The target was a VapC family toxin of a type II toxin-antitoxin system from a Solirubrobacterales bacterium.

Target sequence: MLCFDSSALIKCYREEEHSPWVREVMEGDPDWCGSALLATEGPIALASSVPEVDALQVADARISRDLGFFFLVAVDADCLFRAVDIGRDFRLRTLDAIHLAAARILPSECSFLTFDDRQREAAESLGLKVIAPPV

Starting minibinder sequence: MKEFSFYRKDKFLSPETIQIIESLVEKLLNNDDDDDDDDDDEVVVLISFVISVTISSPSFRGYYYKLVYLYASGASSKENAKVVREFLEEVKKQ

Predicted structure:
Amino acid sequence: MLCFDSSALIKCYREEEHSPWVREVMEGDPDWCGSALLATEGPIALASSVPEVDALQVADARISRDLGFFFLVAVDADCLFRAVDIGRDFRLRTLDAIHLAAARILPSECSFLTFDDRQREAAESLGLKVIAPPV
Amino acid sequence: MKEFSFYRKDKFLSPETIQIIESLVEKLLNNDDDDDDDDDDEVVVLISFVISVTISSPSFRGYYYKLVYLYASGASSKENAKVVREFLEEVKKQ
Repeated sequence: MLCFDSSALIKCYREEEHSPWVREVMEGDPDWCGSALLATEGPIALASSVPEVDALQVADARISRDLGFFFLVAVDADCLFRAVDIGRDFRLRTLDAIHLAAARILPSECSFLTFDDRQREAAESLGLKVIAPPV
Repeated sequence: MKEFSFYRKDKFLSPETIQIIESLVEKLLNNDDDDDDDDDDEVVVLISFVISVTISSPSFRGYYYKLVYLYASGASSKENAKVVREFLEEVKKQ
């Protein structure tokens, strides 16, 4: 199982550093999961960072289709309570802490894919399996 | 779906969760002309809660699309909070 933060997921749908690698990781593990935040942050980030209308339409279609196959963790009281503790312990932004809270609710065999060093360090301290890009 | 059944209506609509969401909505509705970045994060939390419910209750999916459109269009936190309040009123009727 492969759990995403939003910045990692977005790399599949716009070209930036490591985009090919994220696509390969995603294709290698069809069990995709993460917070329901992905369904909000993902489309918003693409709209603000993909300037060409045709490219945006392609990216939107792909992300919308793929999100239909995700196992999404609800943003409920349990998730939010966990996120408060994580955000305080690791000095993370609220939305980043929610992604980690979701990863902690998911099964322990789930791997957390992130490009953010602070999220990676927090995830490791929480005992999560972490997938990070090659150095 | 996975072993975790997060999309059951009774599980996602617990009184504790509803109370937290209602408190966020009232905070945003009662703020006088507040446009800071903390309000934006609170709006994203509200939208993400709505999508959590609409995954398990597709009849409400229109609220998700309306909220994403409003947020992406630069609508105020109050406008987004009003739509979430309408959503909660409709959910409570079910």

All structures and binding outcomes described here were computed rather than measured.

## Variant 1

When tyrosine 7 to valine, threonine 17 to arginine and serine 52 to tyrosine were put into the binder, predicted affinity fell. Thr17 had hydrogen-bonded to the backbone of target Ala77, which a long arginine might not reproduce, but the variant could not be placed reliably.

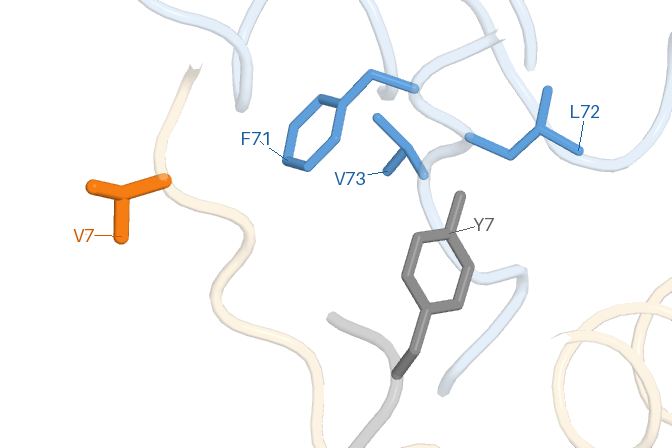
Tyrosine 7 (gray) to valine (orange) near target Phe71, Leu72 and Val73 (blue), overlaid on the earlier pose. Throughout, dashed lines are the polar contacts of just the one model drawn; the text goes by what most predictions agree on, which may be fewer bonds.

## Variant 2

Checked in silico, phenylalanine 6 to tryptophan, isoleucine 47 to glutamine and serine 52 to threonine looked like a downgrade. The original residues had rested against target Thr40, Val73 and Ala74. No dependable structure emerged to show what became of those contacts.

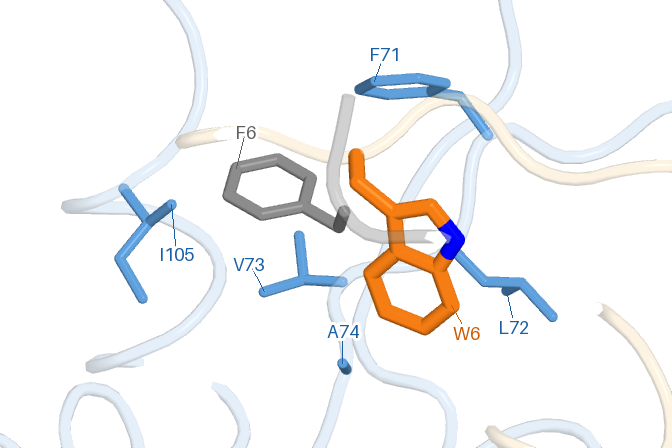
Phenylalanine 6 to tryptophan near target Leu72, Val73 and Ala74, overlaid on the earlier pose.

## Variant 3

Serine 48 to proline, tyrosine 64 to leucine and tyrosine 71 to methionine seemed to diminish predicted affinity. Ser48 had hydrogen-bonded to target Thr40, and Tyr64 to the backbone of target Ala39. The new arrangement was uncertain, but both hydroxyls were gone, and proline may have distorted the binder's second helix.

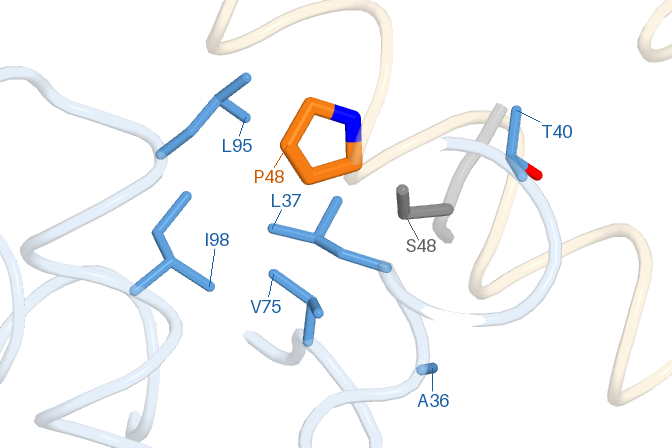
Serine 48 to proline near target Leu37, Thr40 and Val75.

## Variant 4

With tyrosine 7 to isoleucine, aspartate 37 to glutamate and serine 52 to glutamine in place, predicted binding rose sharply. Where Tyr7 had only grazed the target, Ile7 lay against target Val73 and formed a backbone hydrogen bond with Leu72. Ser52 had touched target Ala74, whereas the longer Gln52 reached Ala36 and Val75, hydrogen-bonding to the latter's backbone.

Binder residue 37 made no lasting contact in either form, so the other changes probably mattered more. This variant became the working design.

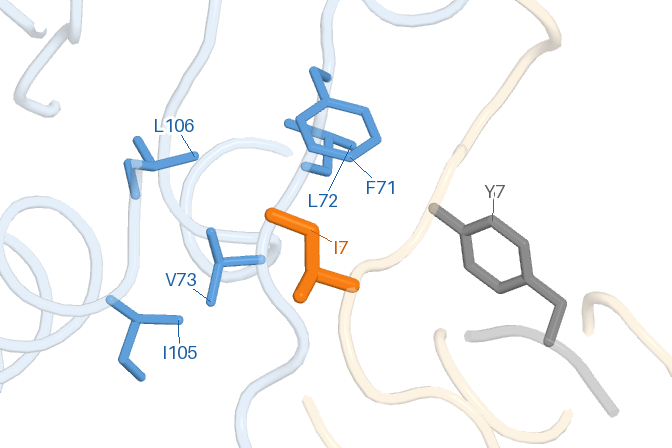
Tyrosine 7 to isoleucine near target Leu72 and Val73, with the old binder overlaid on the new pose.

## Variant 5

With serine 5 to glutamine, phenylalanine 6 to alanine and lysine 11 to glutamate, the modelled complex seemed much more loosely bound. Ser5's backbone bond to target Leu72 disappeared, and Ala6 lost the ring's contacts with target Ala36, Leu72 and Ala74. Unlike Lys11, Glu11 did not stay against target Asp76, plausibly through charge repulsion.

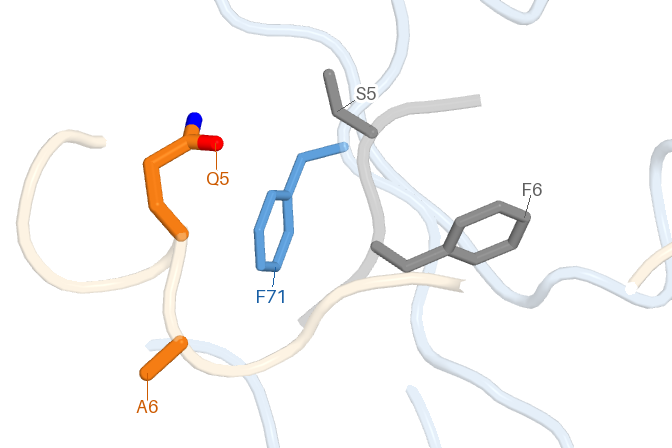
Serine 5 to glutamine and phenylalanine 6 to alanine near target Phe71, with the old binder overlaid on the new pose.

## Variant 6

Phenylalanine 4 to lysine, serine 5 to glycine and tyrosine 65 to glutamate, when placed in the working design, shifted predicted binding unfavorably. Lys4 gained a salt bridge to target Asp31 but gave up nonpolar contacts with Ala39, Leu67 and Leu72. Gly5 lost the backbone bond to target Leu72, and Glu65 lost the tyrosine's hold on target Gln57 and Asp60. The gains apparently did not cover these losses.

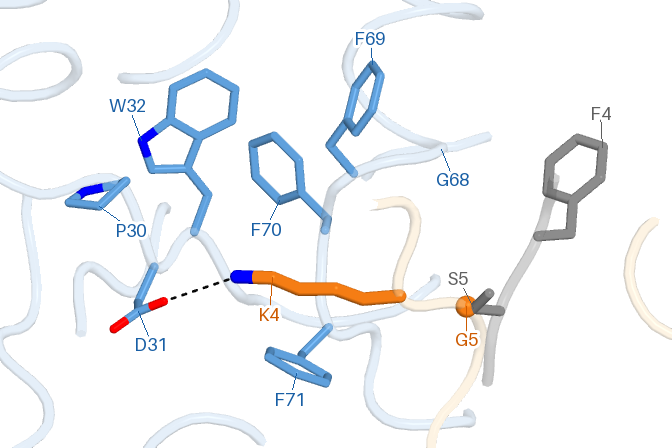
Phenylalanine 4 to lysine and serine 5 to glycine near target Asp31, Gly68 and Phe71, with the old binder overlaid on the new pose.

## Variant 7

When glutamate 3 to aspartate, serine 48 to glutamine and glutamine 52 to leucine entered the binder, computed affinity fell steeply. No trustworthy placement was found, although leucine lacks the amide that had suited Gln52 to bonding with the backbone of target Val75.

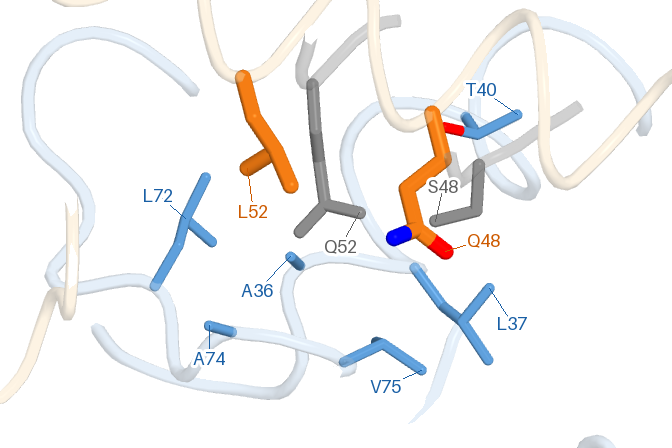
Serine 48 to glutamine and glutamine 52 to leucine near target Ala36, Thr40 and Val75.

## Variant 8

Assessed computationally, isoleucine 7 to phenylalanine, isoleucine 47 to phenylalanine and tyrosine 64 to tryptophan looked like a major downgrade. Each larger side chain found contacts, but binder residues 7 and 64 lost their hydrogen bonds to the target backbone at Leu72 and Ala39, respectively. The added bulk may have pushed the partners out of register.

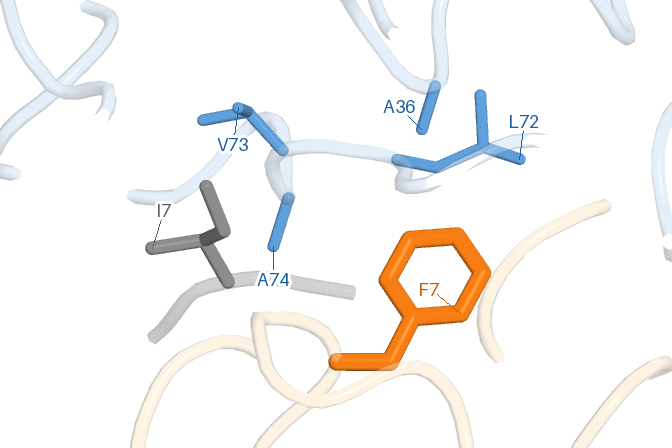
Isoleucine 7 to phenylalanine near target Ala36, Leu72 and Val73, with the old binder overlaid on the new pose.

## Variant 9

Serine 48 to threonine seemed to enhance predicted affinity. In the working design, Ser48 had only brushed target Ala36, Leu37, Thr40 and Val75. Thr48 hydrogen-bonded to Thr40 and nestled against the others, suggesting that its extra methyl group filled a nonpolar gap while orienting the hydroxyl. The change was kept.

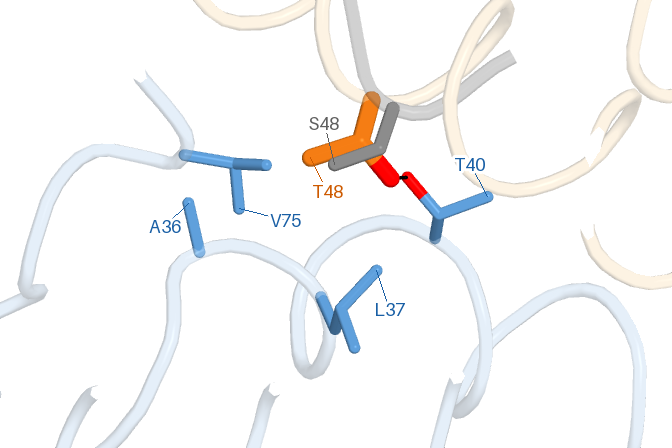
Serine 48 to threonine among target Ala36, Leu37, Thr40 and Val75.

## Variant 10

With lysine 2 to serine, serine 5 to glycine and glutamine 52 to glycine in place, predicted binding fell. None of the new residues held onto the target, and binder Ile7 lost its contacts with target Leu72 and Val73. Glycine removed the amide at position 52 and may have loosened the loop at position 5.

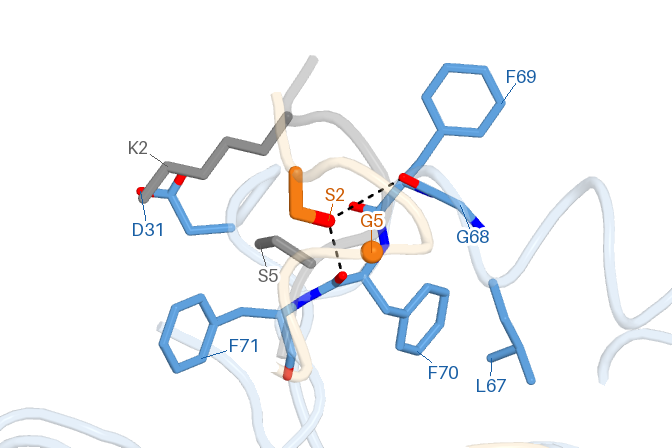
Lysine 2 to serine and serine 5 to glycine near target Gly68, Phe69 and Phe71.

## Variant 11

With serine 5 to asparagine, phenylalanine 6 to lysine and isoleucine 20 to phenylalanine, the modelled complex seemed more loosely bound. Phe20 still met target Phe81, exchanging Ala77 for Leu80. The likelier cost lay in the binder's loop, which lost Phe6's packing and its backbone bonds to target Leu72 and Ala74.

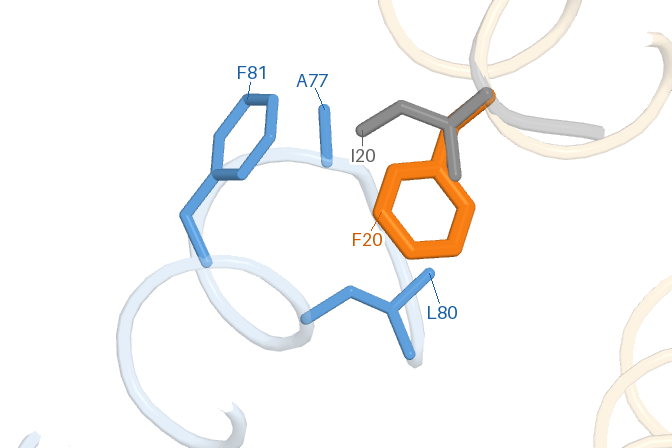
Isoleucine 20 to phenylalanine near target Ala77, Leu80 and Phe81.

## Variant 12

Valine 44 to leucine, introduced into the working design, shifted predicted binding unfavorably. Val44 had touched both target Thr40 and Leu95, but Leu44 retained only Leu95, and binder Asp41 parted from target Thr94. The shorter side chain, branched near the backbone, apparently fitted better.

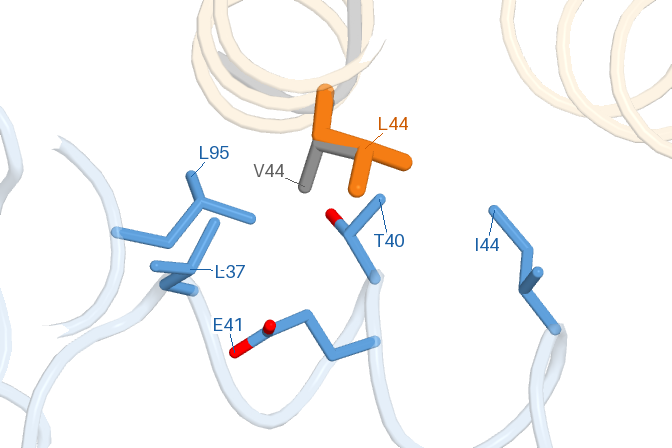
Valine 44 to leucine near target Thr40 and Leu95.

## Variant 13

When isoleucine 47 to leucine was put into the binder, predicted affinity dropped. Both side chains lay against target Thr40, so the contacts did not explain the difference.

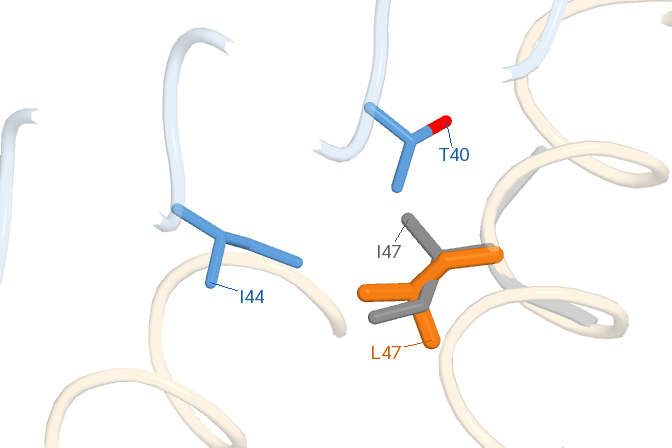
Isoleucine 47 to leucine near target Thr40 and Ile44.

## Variant 14

In silico, lysine 11 to glutamate, isoleucine 47 to proline and tyrosine 64 to tryptophan looked like a severe downgrade. The complex could not be modelled with confidence. Possible causes included repulsion from target Asp76, a kink in the binder's second helix, and loss of Tyr64's hydrogen bond to target Ala39.

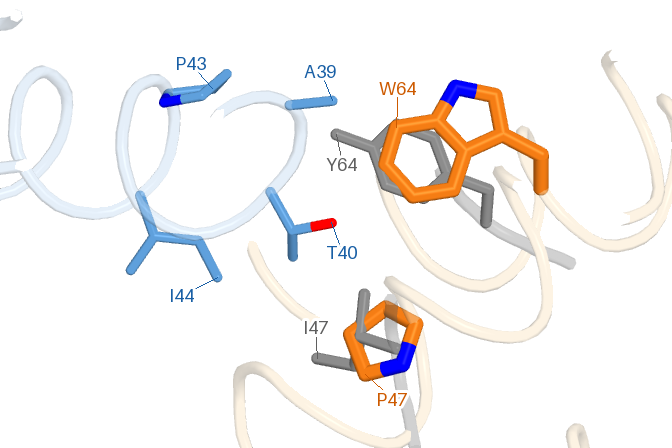
Tyrosine 64 to tryptophan and isoleucine 47 to proline near target Ala39, Thr40 and Pro43.

## Variant 15

Lysine 2 to histidine, phenylalanine 12 to valine and valine 45 to isoleucine seemed to enhance computed affinity. His2 settled against target Ser64, and Ile45 pressed against target Leu80 and Ile98, which the shorter valine had scarcely reached. These gains may have outweighed the reduced contact of binder residues 6 and 12 with target Ala74. All three changes were carried forward.

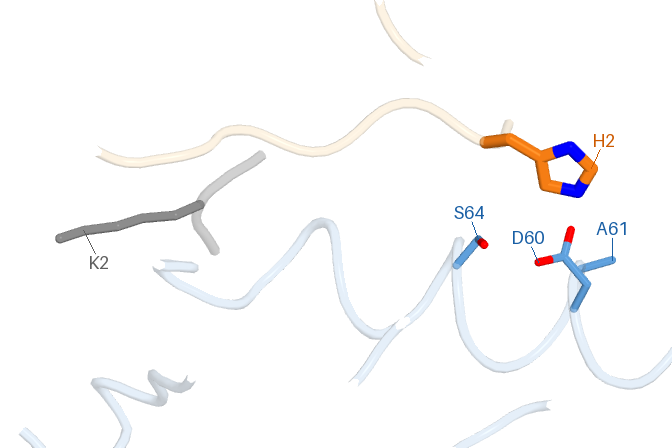
Lysine 2 to histidine near target Asp60, Ala61 and Ser64, with the old binder overlaid on the new pose.

## Variant 16

With phenylalanine 4 to tyrosine, arginine 8 to tyrosine and glutamine 52 to histidine in place, predicted binding declined. Tyr4 preserved the phenylalanine's contacts. However, Tyr8 lost the arginine's salt bridges to target Asp76 and Asp78, and His52 lost the hydrogen bond to target Val75, making these polar losses the likelier causes.

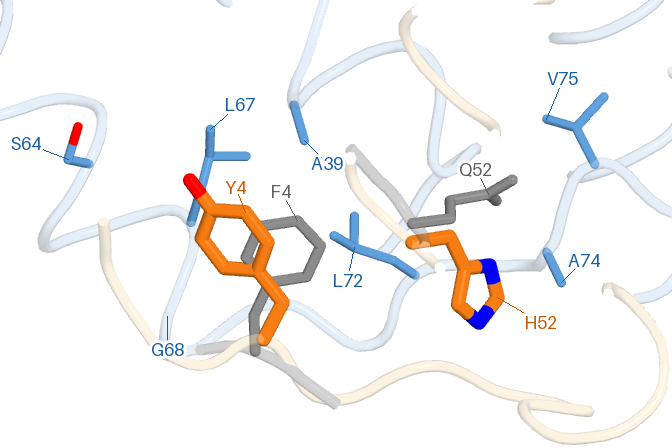
Phenylalanine 4 to tyrosine and glutamine 52 to histidine near target Ala39, Leu67, Ala74 and Val75.

## Variant 17

With phenylalanine 4 to serine, lysine 9 to phenylalanine and isoleucine 20 to leucine, the modelled complex seemed more tightly bound. Ser4 vacated the patch formed by target Ala39, Leu67 and Leu72, and binder Met1 moved in. Binder Arg8 also no longer lay near the like charge of target Arg82. Positions 9 and 20 kept their contacts, so the benefit may have come from these rearrangements. The changes were retained together.

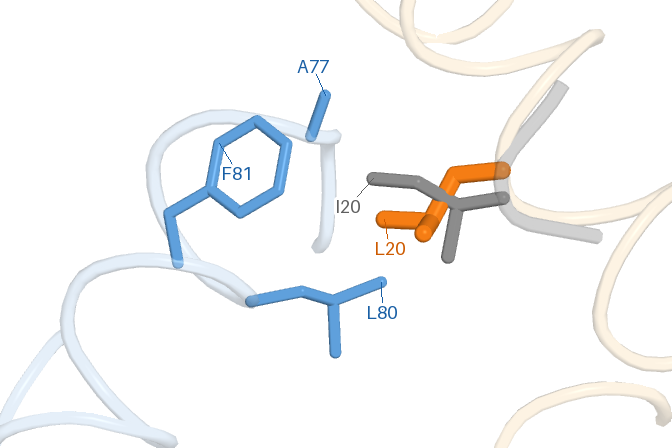
Isoleucine 20 to leucine near target Ala77, Leu80 and Phe81.

## The resulting design

Variant 17, which inherited the changes of variants 4, 9 and 15, was the best overall and was predicted to bind far better than the starting design.

Final sequence: MHESSFIRFDKVLSPETIQLIESLVEKLLNNDDDDDEDDDDEVVILITFVIQVTISSPSFRGYYYKLVYLYASGASSKENAKVVREFLEEVKKQ

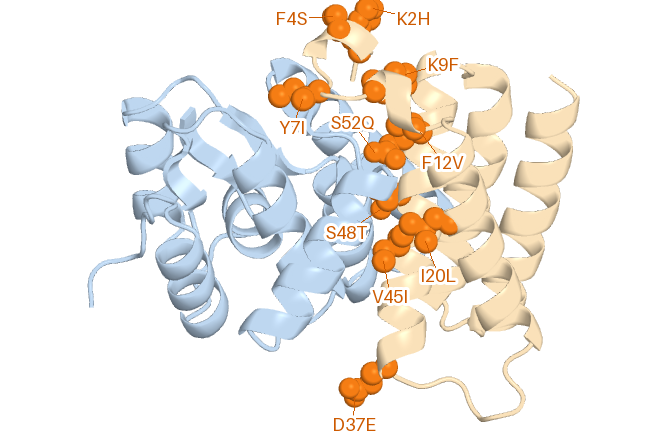
The final complex, with the target pale blue, the binder pale orange and side chains that differ from the start as orange spheres.

The predictions favored a binder loop whose backbone, at Ser5 and Ile7, paired with target Leu72 and Ala74, supported by the ring of binder Phe6. They also favored a hydrophobic side chain, finally Met1, on target Ala39, Leu67 and Leu72, and positive residues at binder positions 8 and 11 beside target Asp76.

In the binder's helices, the clearest preferences came from single changes: threonine over serine at 48, valine over leucine at 44, and isoleucine over leucine at 47, all around target Thr40. The best design also had a glutamine at 52 bonding to the backbone of target Val75, aliphatic residues at 20 and 45 against target Leu80, and tyrosines at 64 and 65 bonding to target Asp60.

Although these were seen only in combinations, the predictions disfavored proline in the binder's second helix, replacement of its Ser5, Phe6 or Gln52, glutamate facing the target's aspartates, and larger aromatic side chains at binder positions 7, 47 and 64.